# Fitting an antibody to an acidic face of hnRNP L

How can a binder grip a surface crowded with charge? This site offered a glutamate-rich helix, flanked by basic side chains and small nonpolar patches. Charged groups are comfortable in water, so a binder that covers them must make up for the solvation it removes.

The target was an RRM domain of human heterogeneous nuclear ribonucleoprotein L (hnRNP L), and the binder was an antibody Fv. Every structure and every verdict on binding here came from computation, not from experiment.

Target sequence: RIQHPSNVLHFFNAPLEVTEENFFEICDELGVKRPSSVKVFSGKSERSSSGLLEWESKSDALETLGFLNHYQMKNPNGPYPYTLKLCFS

Starting design: VH: EVQLLESGGGLVQPGGSLRLSCAASGFTFSDYAMSWVRQAPGKGLEWVSSINDNANRTYYADSVKGRFTISRDNSKNTLYLQMNSLRAEDTAVYYCARGNNYDIVGTSSMAVWGQGTTVTVSS VL: QAVLTQPASLSASPGASASLTCTLRSGIDVSRYSIYWYQQKPGSPPQYLLRYYSDSRKQQGSGVPSRFSGSKDASANAGILLISGLQSEDEADYYCMIKDGGRSVFGGGTKLTVL

Binder residues carry the prefix VH or VL, and unprefixed residues belong to the target. Numbering runs sequentially along each chain. The starting design served as the first lead.

## 1. VH Asp103Lys

VH Asp103Lys was expected to hurt greatly. The aspartate had sat near the like-charged Glu25, yet reversing its charge left no reliably modelled complex. The old contacts did not explain this.

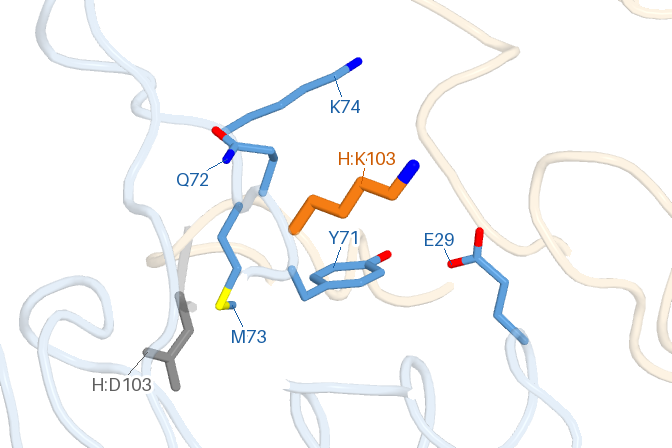
VH Asp103Lys with Glu29 and Tyr71 through Lys74, showing the old side chain in gray, the new in orange and target residues in blue. Only one of the repeated predictions is pictured each time, with dashes for its possible hydrogen bonds; the description keeps to bonds found in a majority of the models.

## 2. VH Arg57Glu/VL Tyr53Arg

VH Arg57Glu/VL Tyr53Arg was far inferior by the score. VH Arg57 had rested against Leu30 and Phe67, while VL Tyr53 had hydrogen-bonded to Glu20 and touched Glu21. The new binder could not be placed with confidence, and either substitution might have been responsible.

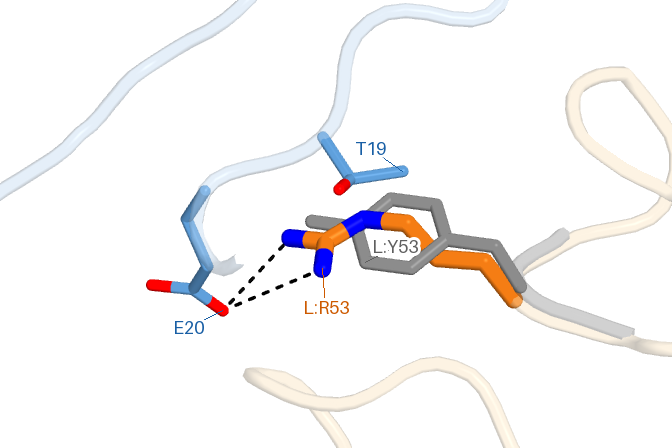
VL Tyr53Arg with Thr19 and Glu20.

## 3. VH Arg57Leu

VH Arg57Leu made little predicted difference and was not kept. Leucine preserved the contact with Leu30 but lost Phe67. New hydrogen bonds, from VH Asn101 to Lys74 and from the VH Ser108 backbone to Glu29, may have compensated.

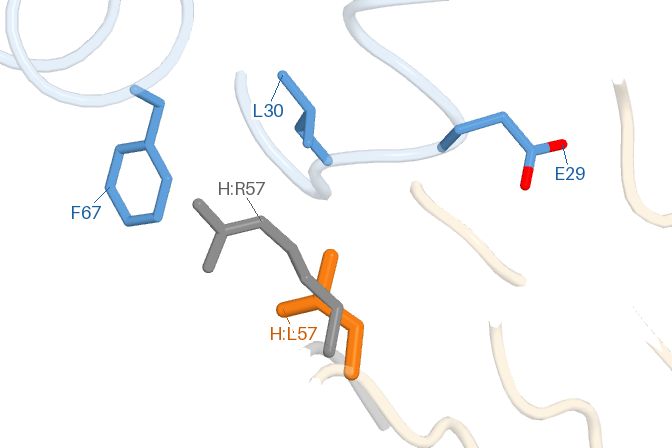
VH Arg57Leu with Glu29, Leu30 and Phe67.

## 4. VL Ser34Arg

VL Ser34Arg was expected to hurt badly. Serine had hydrogen-bonded to Glu21, whereas arginine yielded no dependable binding geometry. Its charge suited the acidic helix, but its bulky guanidinium group may not have fitted.

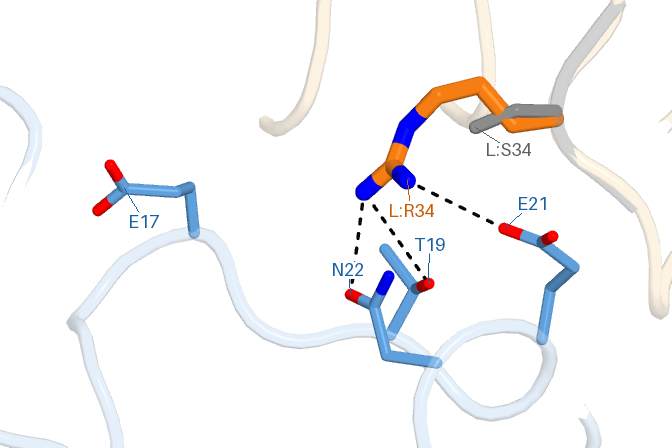
VL Ser34Arg with Glu17, Thr19, Glu21 and Asn22.

## 5. VH Asn52Arg

VH Asn52Arg was slightly superior by the score and became the current lead. Asparagine had only grazed Glu29. The longer, positive arginine formed a salt bridge with it and a hydrogen bond to Tyr71, plausibly explaining the gain. VL Lys99 also acquired a salt bridge to Glu25.

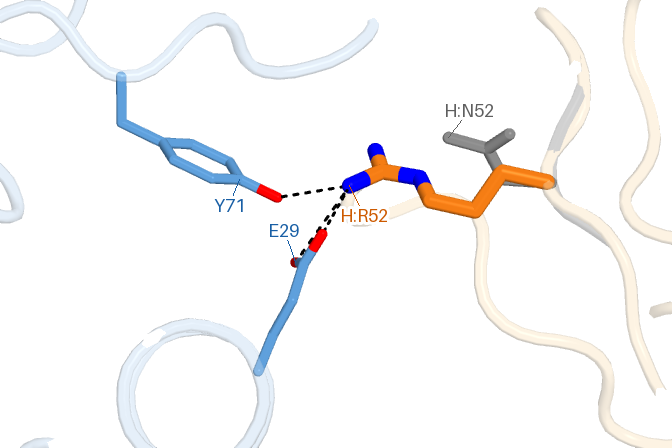
VH Asn52Arg with Glu29 and Tyr71.

## 6. VL Ser34Lys/VL Lys99Gln

VL Ser34Lys/VL Lys99Gln scored about level with the current lead, which stayed. The new lysine traded serine's hydrogen bonds to Glu21 for packing and took over the Glu25 salt bridge, while the glutamine merely brushed Asp28 and Arg34. VL Arg57 gained a bridge to Glu20 as VL Arg51 lost one to Glu21, so charge pairs were essentially reshuffled.

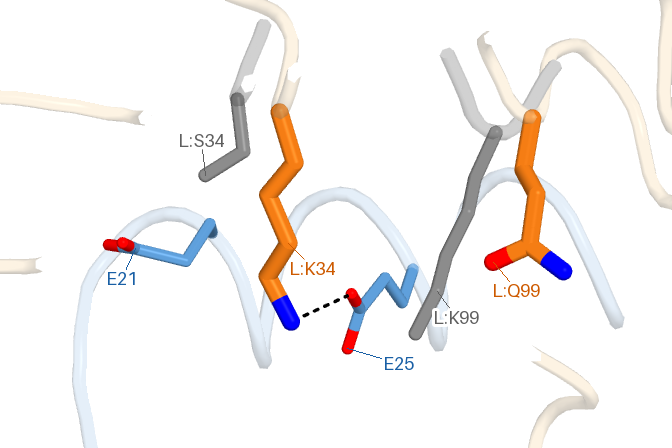
VL Ser34Lys/VL Lys99Gln with Glu21 and Glu25.

## 7. VH Arg57Tyr/VH Val105Asn

VH Arg57Tyr/VH Val105Asn was far inferior by the score, with no trustworthy complex. In the current lead, VH Arg57 formed a salt bridge with Glu29, and VH Val105 nestled against Asn22, Glu25 and Ile26. Losing the charge pair or burying a polar amide could each have been costly.

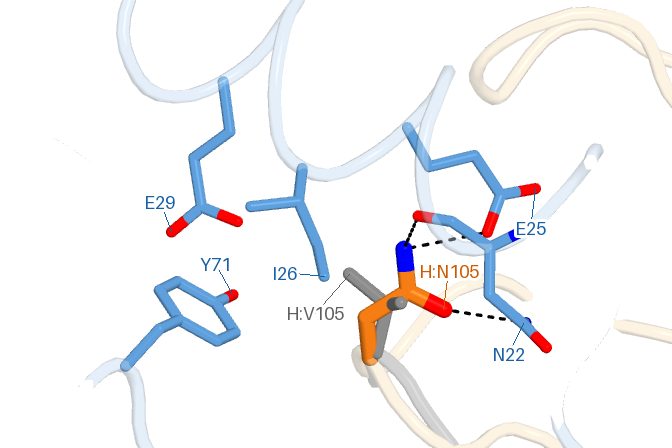
VH Val105Asn with Asn22, Glu25, Ile26, Glu29 and Tyr71.

## 8. VH Val105Lys/VL Tyr53Arg

VH Val105Lys/VL Tyr53Arg was expected to hurt severely. Long cations replaced both the valine lying against the helix and the tyrosine lying on Glu20 and Glu21, and the binder's placement became uncertain. Complementary charge apparently could not replace fit, though the two effects were not separated.

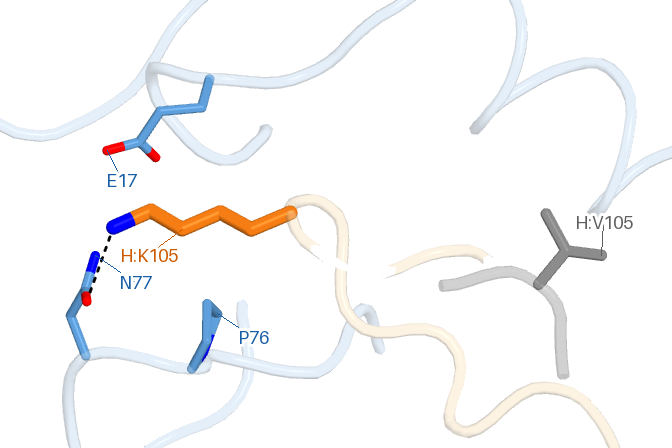
VH Val105Lys with Glu17, Pro76 and Asn77.

## 9. VH Asp103Glu

VH Asp103Glu was expected to help slightly and was carried forward. The side chain kept its charge and grew by one methylene. Both versions made only glancing contact with Lys74, so the contacts left the gain unexplained.

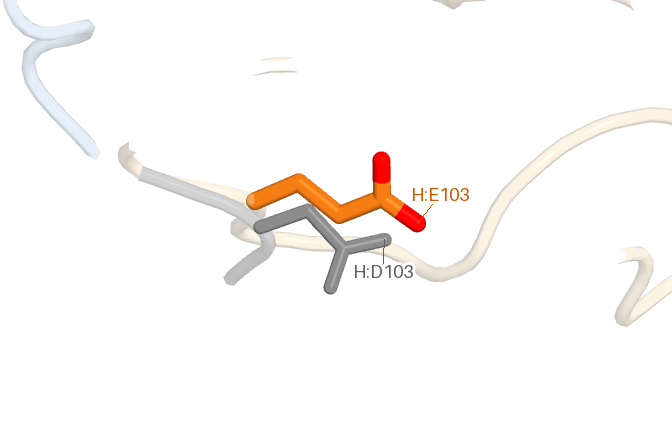
VH Asp103Glu, with no target residue near enough to draw.

## 10. VH Asn101Ile/VL Asp100Phe

VH Asn101Ile/VL Asp100Phe was superior by the score and became the current lead. VH Asn101 had lacked a steady partner, whereas VH Ile101 hydrogen-bonded to Lys74 through its backbone. The phenylalanine scarcely reached Asp28 but removed a negative charge beside it.

Elsewhere, VH Ile104 gained packing with Val18, and VH Arg57 with Tyr71. VH Arg52 lost its bonds to Glu29 and Tyr71, and VH Asp53 exchanged a salt bridge with Lys74 for packing. Less repulsion or a better-seated loop may have helped, but neither substitution was tested alone.

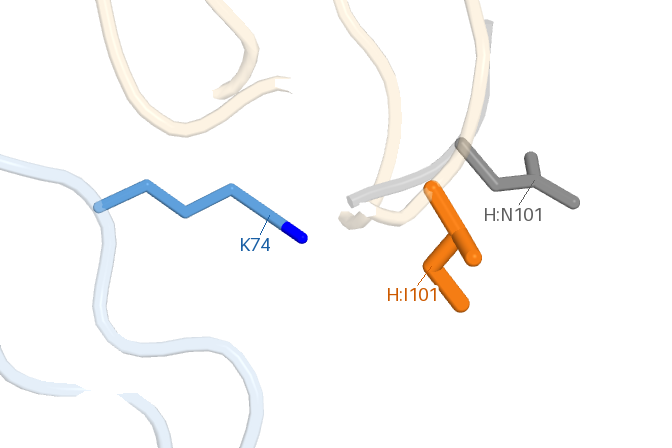
VH Asn101Ile with Lys74.

## 11. VL Tyr33Asp

VL Tyr33Asp left the score essentially unchanged and was set aside. Tyrosine had packed against Arg34 and hydrogen-bonded to it. Aspartate made a salt bridge instead, apparently an even trade.

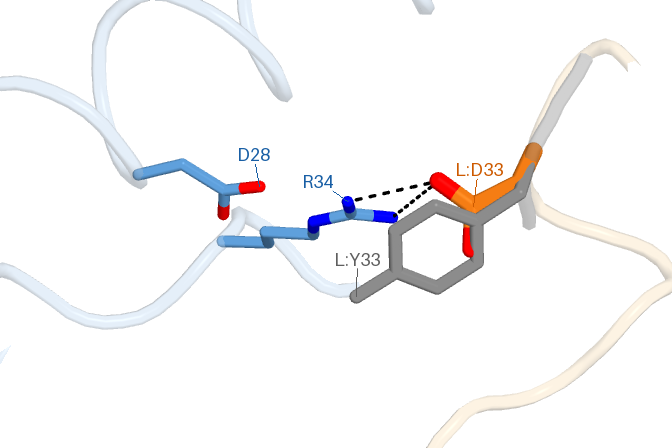
VL Tyr33Asp with Asp28 and Arg34.

## 12. VH Asn54Phe/VH Asn56Leu

VH Asn54Phe/VH Asn56Leu was expected neither to help nor to hurt, and was dropped. Phenylalanine reached Met73, Lys74 and Pro81 from a previously idle position, while leucine lost a faint contact with Gln72. The added packing may have been offset as VH Ile101 lost its bond to Lys74 and VH Ile104 left Val18 and Asn22.

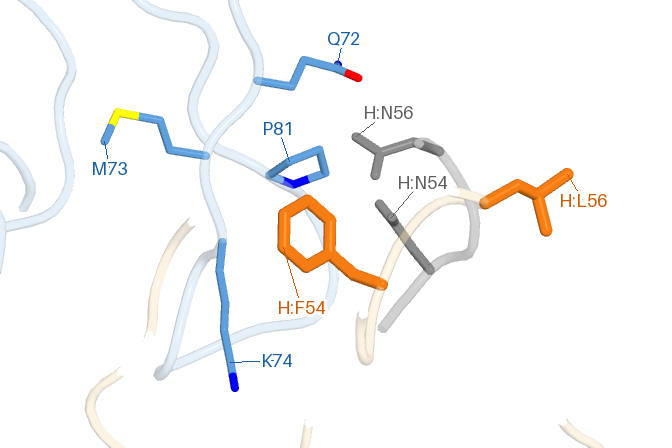
VH Asn54Phe/VH Asn56Leu with Gln72, Met73, Lys74 and Pro81.

## 13. VH Asp31Tyr

With VH Asp31Tyr the score hardly moved, and the current lead stood. Both residues hydrogen-bonded to Lys74 through their backbone, which probably made the side chain less important. VH Tyr102 gained contacts with Glu17 and Pro76, without evident benefit.

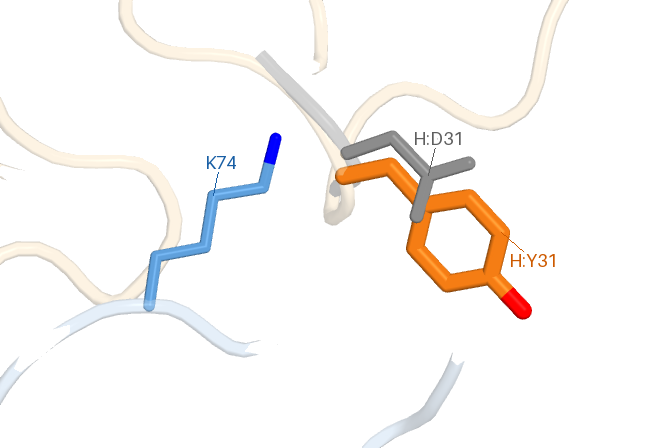
VH Asp31Tyr with Lys74.

## 14. VH Asp31Glu/VH Ile104Leu

VH Asp31Glu/VH Ile104Leu was inferior by the score. VH Glu31 retained the backbone bond to Lys74. VH Ile104 had fitted among Pro15, Val18, Asn22, Lys74 and Pro76, with its main chain hydrogen-bonded to that of Lys74. Leucine kept only the packing against Lys74, and the binder shifted.

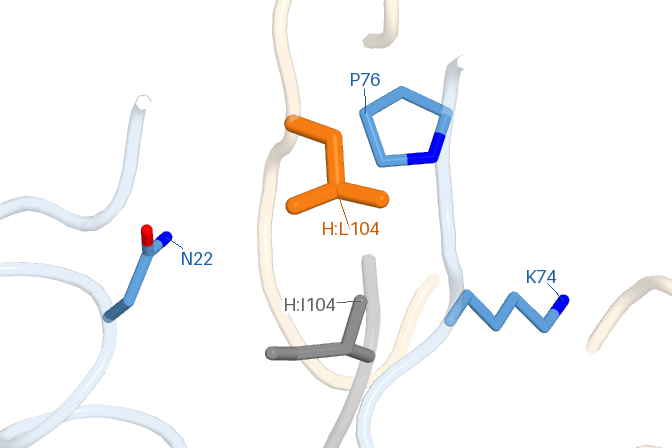
VH Ile104Leu with Asn22, Lys74 and Pro76.

## 15. VH Asp53Gln/VH Arg57Phe

VH Asp53Gln/VH Arg57Phe was expected to hurt. Glutamine still lay against Lys74, though without an opposing charge. Phenylalanine gave up arginine's salt bridge to Glu29 and packing with Tyr71, only skimming Glu29 and Gln72. The backbone bonds from VH Asp31 and VH Ile101 to Lys74 also disappeared. Either lost charge might have contributed.

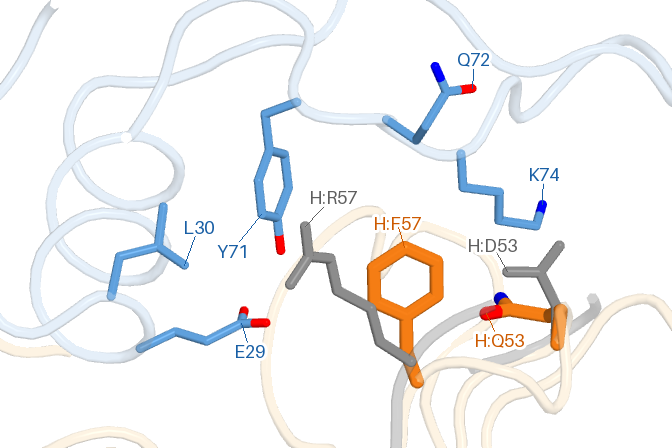
VH Asp53Gln/VH Arg57Phe with Glu29, Leu30, Tyr71, Gln72 and Lys74.

## 16. VL Tyr33Trp/VL Arg51Glu

VL Tyr33Trp/VL Arg51Glu proved far inferior by the score and gave no credible binding mode. VL Arg51, a framework residue, had paired with Glu21, so glutamate there probably introduced repulsion. The larger tryptophan could also have disrupted the contact that tyrosine made with Arg34.

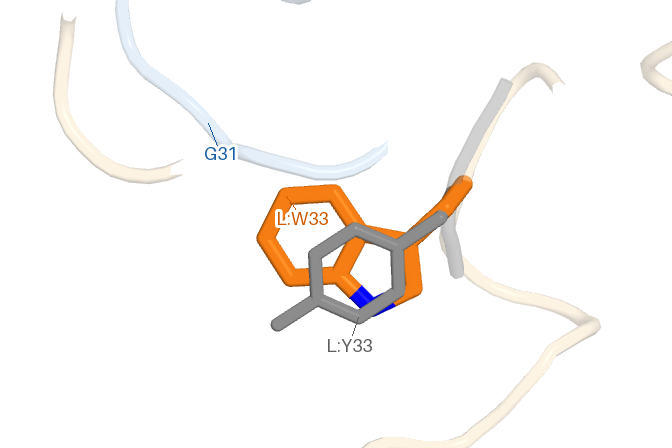
VL Tyr33Trp with Gly31.

## 17. VH Asp53Arg

VH Asp53Arg was expected to hurt greatly. Like aspartate, arginine lay against Lys74, but it brought two positive charges together. Repulsion was a likely cause, and VH Ile101 lost its bond to the same lysine. A restored salt bridge between VH Arg52 and Glu29 did not rescue the design.

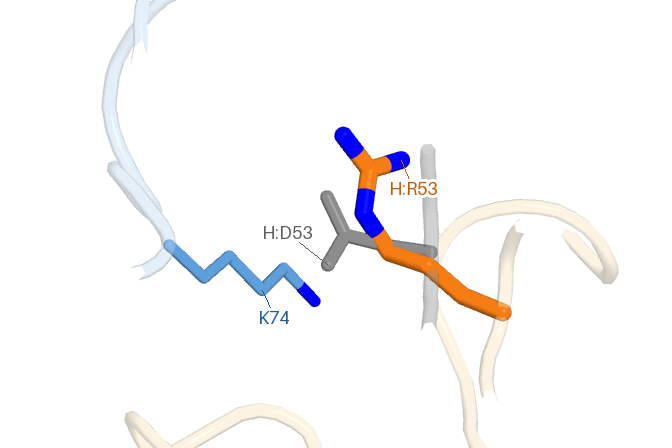
VH Asp53Arg with Lys74.

## 18. VH Ile104Leu

On its own, VH Ile104Leu was far inferior by the score. The binder shifted again, leaving leucine against Glu17 and Pro76 without the main-chain bond to Lys74. The two residues are isomers, so shape probably mattered more than hydrophobicity. This also implicated leucine in design 14.

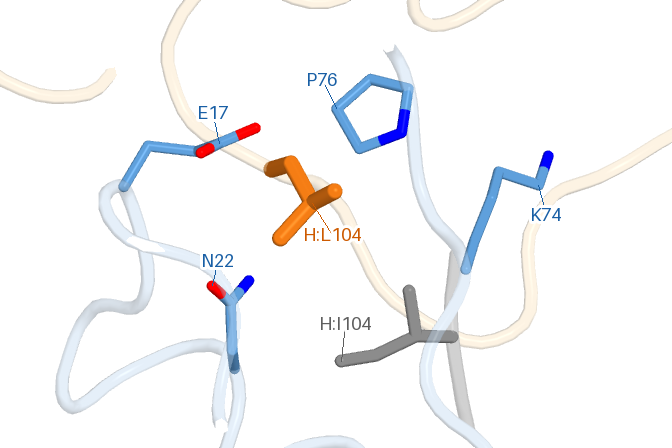
VH Ile104Leu with Glu17, Asn22, Lys74 and Pro76.

## 19. VH Ile104Phe

VH Ile104Phe roughly tied with the current lead and was not adopted. Phenylalanine kept the main-chain bond and most of isoleucine's packing, exchanging Asn22 for Glu17 and Met73, while VL Arg51 lost its bridge to Glu21. Filling this patch with the backbone in place seemed to matter more than isoleucine's particular branching.

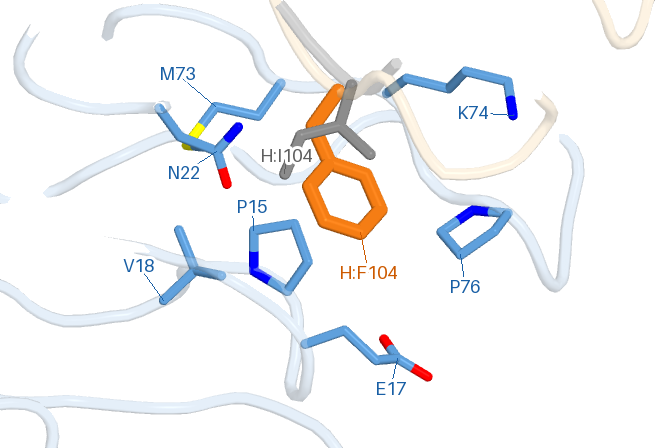
VH Ile104Phe with Pro15, Glu17, Val18, Asn22, Met73, Lys74 and Pro76.

## What the predictions favored

Design 10 was the best overall, carrying VH Asn52Arg/VH Asn101Ile/VH Asp103Glu/VL Asp100Phe. It was far superior to the start by the score, and its interface was confidently predicted.

Final design: VH: EVQLLESGGGLVQPGGSLRLSCAASGFTFSDYAMSWVRQAPGKGLEWVSSIRDNANRTYYADSVKGRFTISRDNSKNTLYLQMNSLRAEDTAVYYCARGNIYEIVGTSSMAVWGQGTTVTVSS VL: QAVLTQPASLSASPGASASLTCTLRSGIDVSRYSIYWYQQKPGSPPQYLLRYYSDSRKQQGSGVPSRFSGSKDASANAGILLISGLQSEDEADYYCMIKFGGRSVFGGGTKLTVL

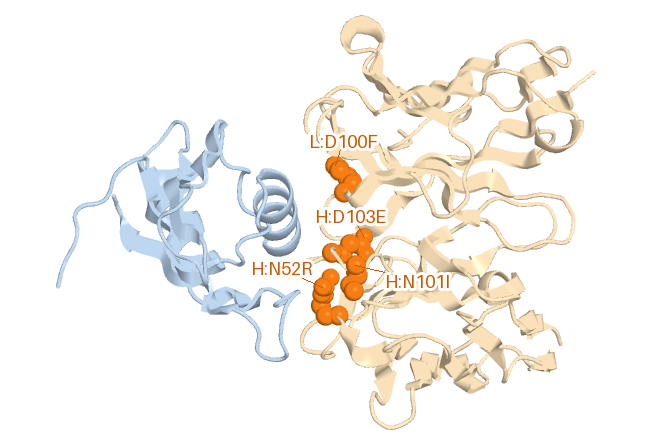
The final complex, with the target in pale blue, the binder in pale orange and the substituted side chains as orange spheres.

The predictions favored a nonpolar center. VH position 104 suited isoleucine or phenylalanine, packed among Pro15, Val18 and Pro76 and bonded to the Lys74 backbone. Next to it, VH Val105 lay against the helix, Tyr71 and Met73. Lys74 also engaged the backbones of VH Asp31 and VH Ile101, with the acidic VH Asp53 alongside.

Around that center, they favored well-fitted partners for the glutamates. Positive charge came from VH Arg57 for Glu29, VL Arg51 for Glu21 and VL Lys99 for Glu25. Hydroxyl groups came from VH Tyr59 for Glu29, VL Ser34 for Glu21 and VL Tyr53 for Glu20. Arg34 accepted either tyrosine or aspartate at VL position 33.

The clearest things to avoid were leucine at VH 104, lysine at VH 103, and arginine at VH 53 or VL 34. Polar replacements for VH Val105, arginine at VL 53 and glutamate at VL 51 or VH 57 were also suspect, though tested only in pairs. Even on this acidic surface, added positive charge was not expected to help by default, and its position and shape appeared to decide the result.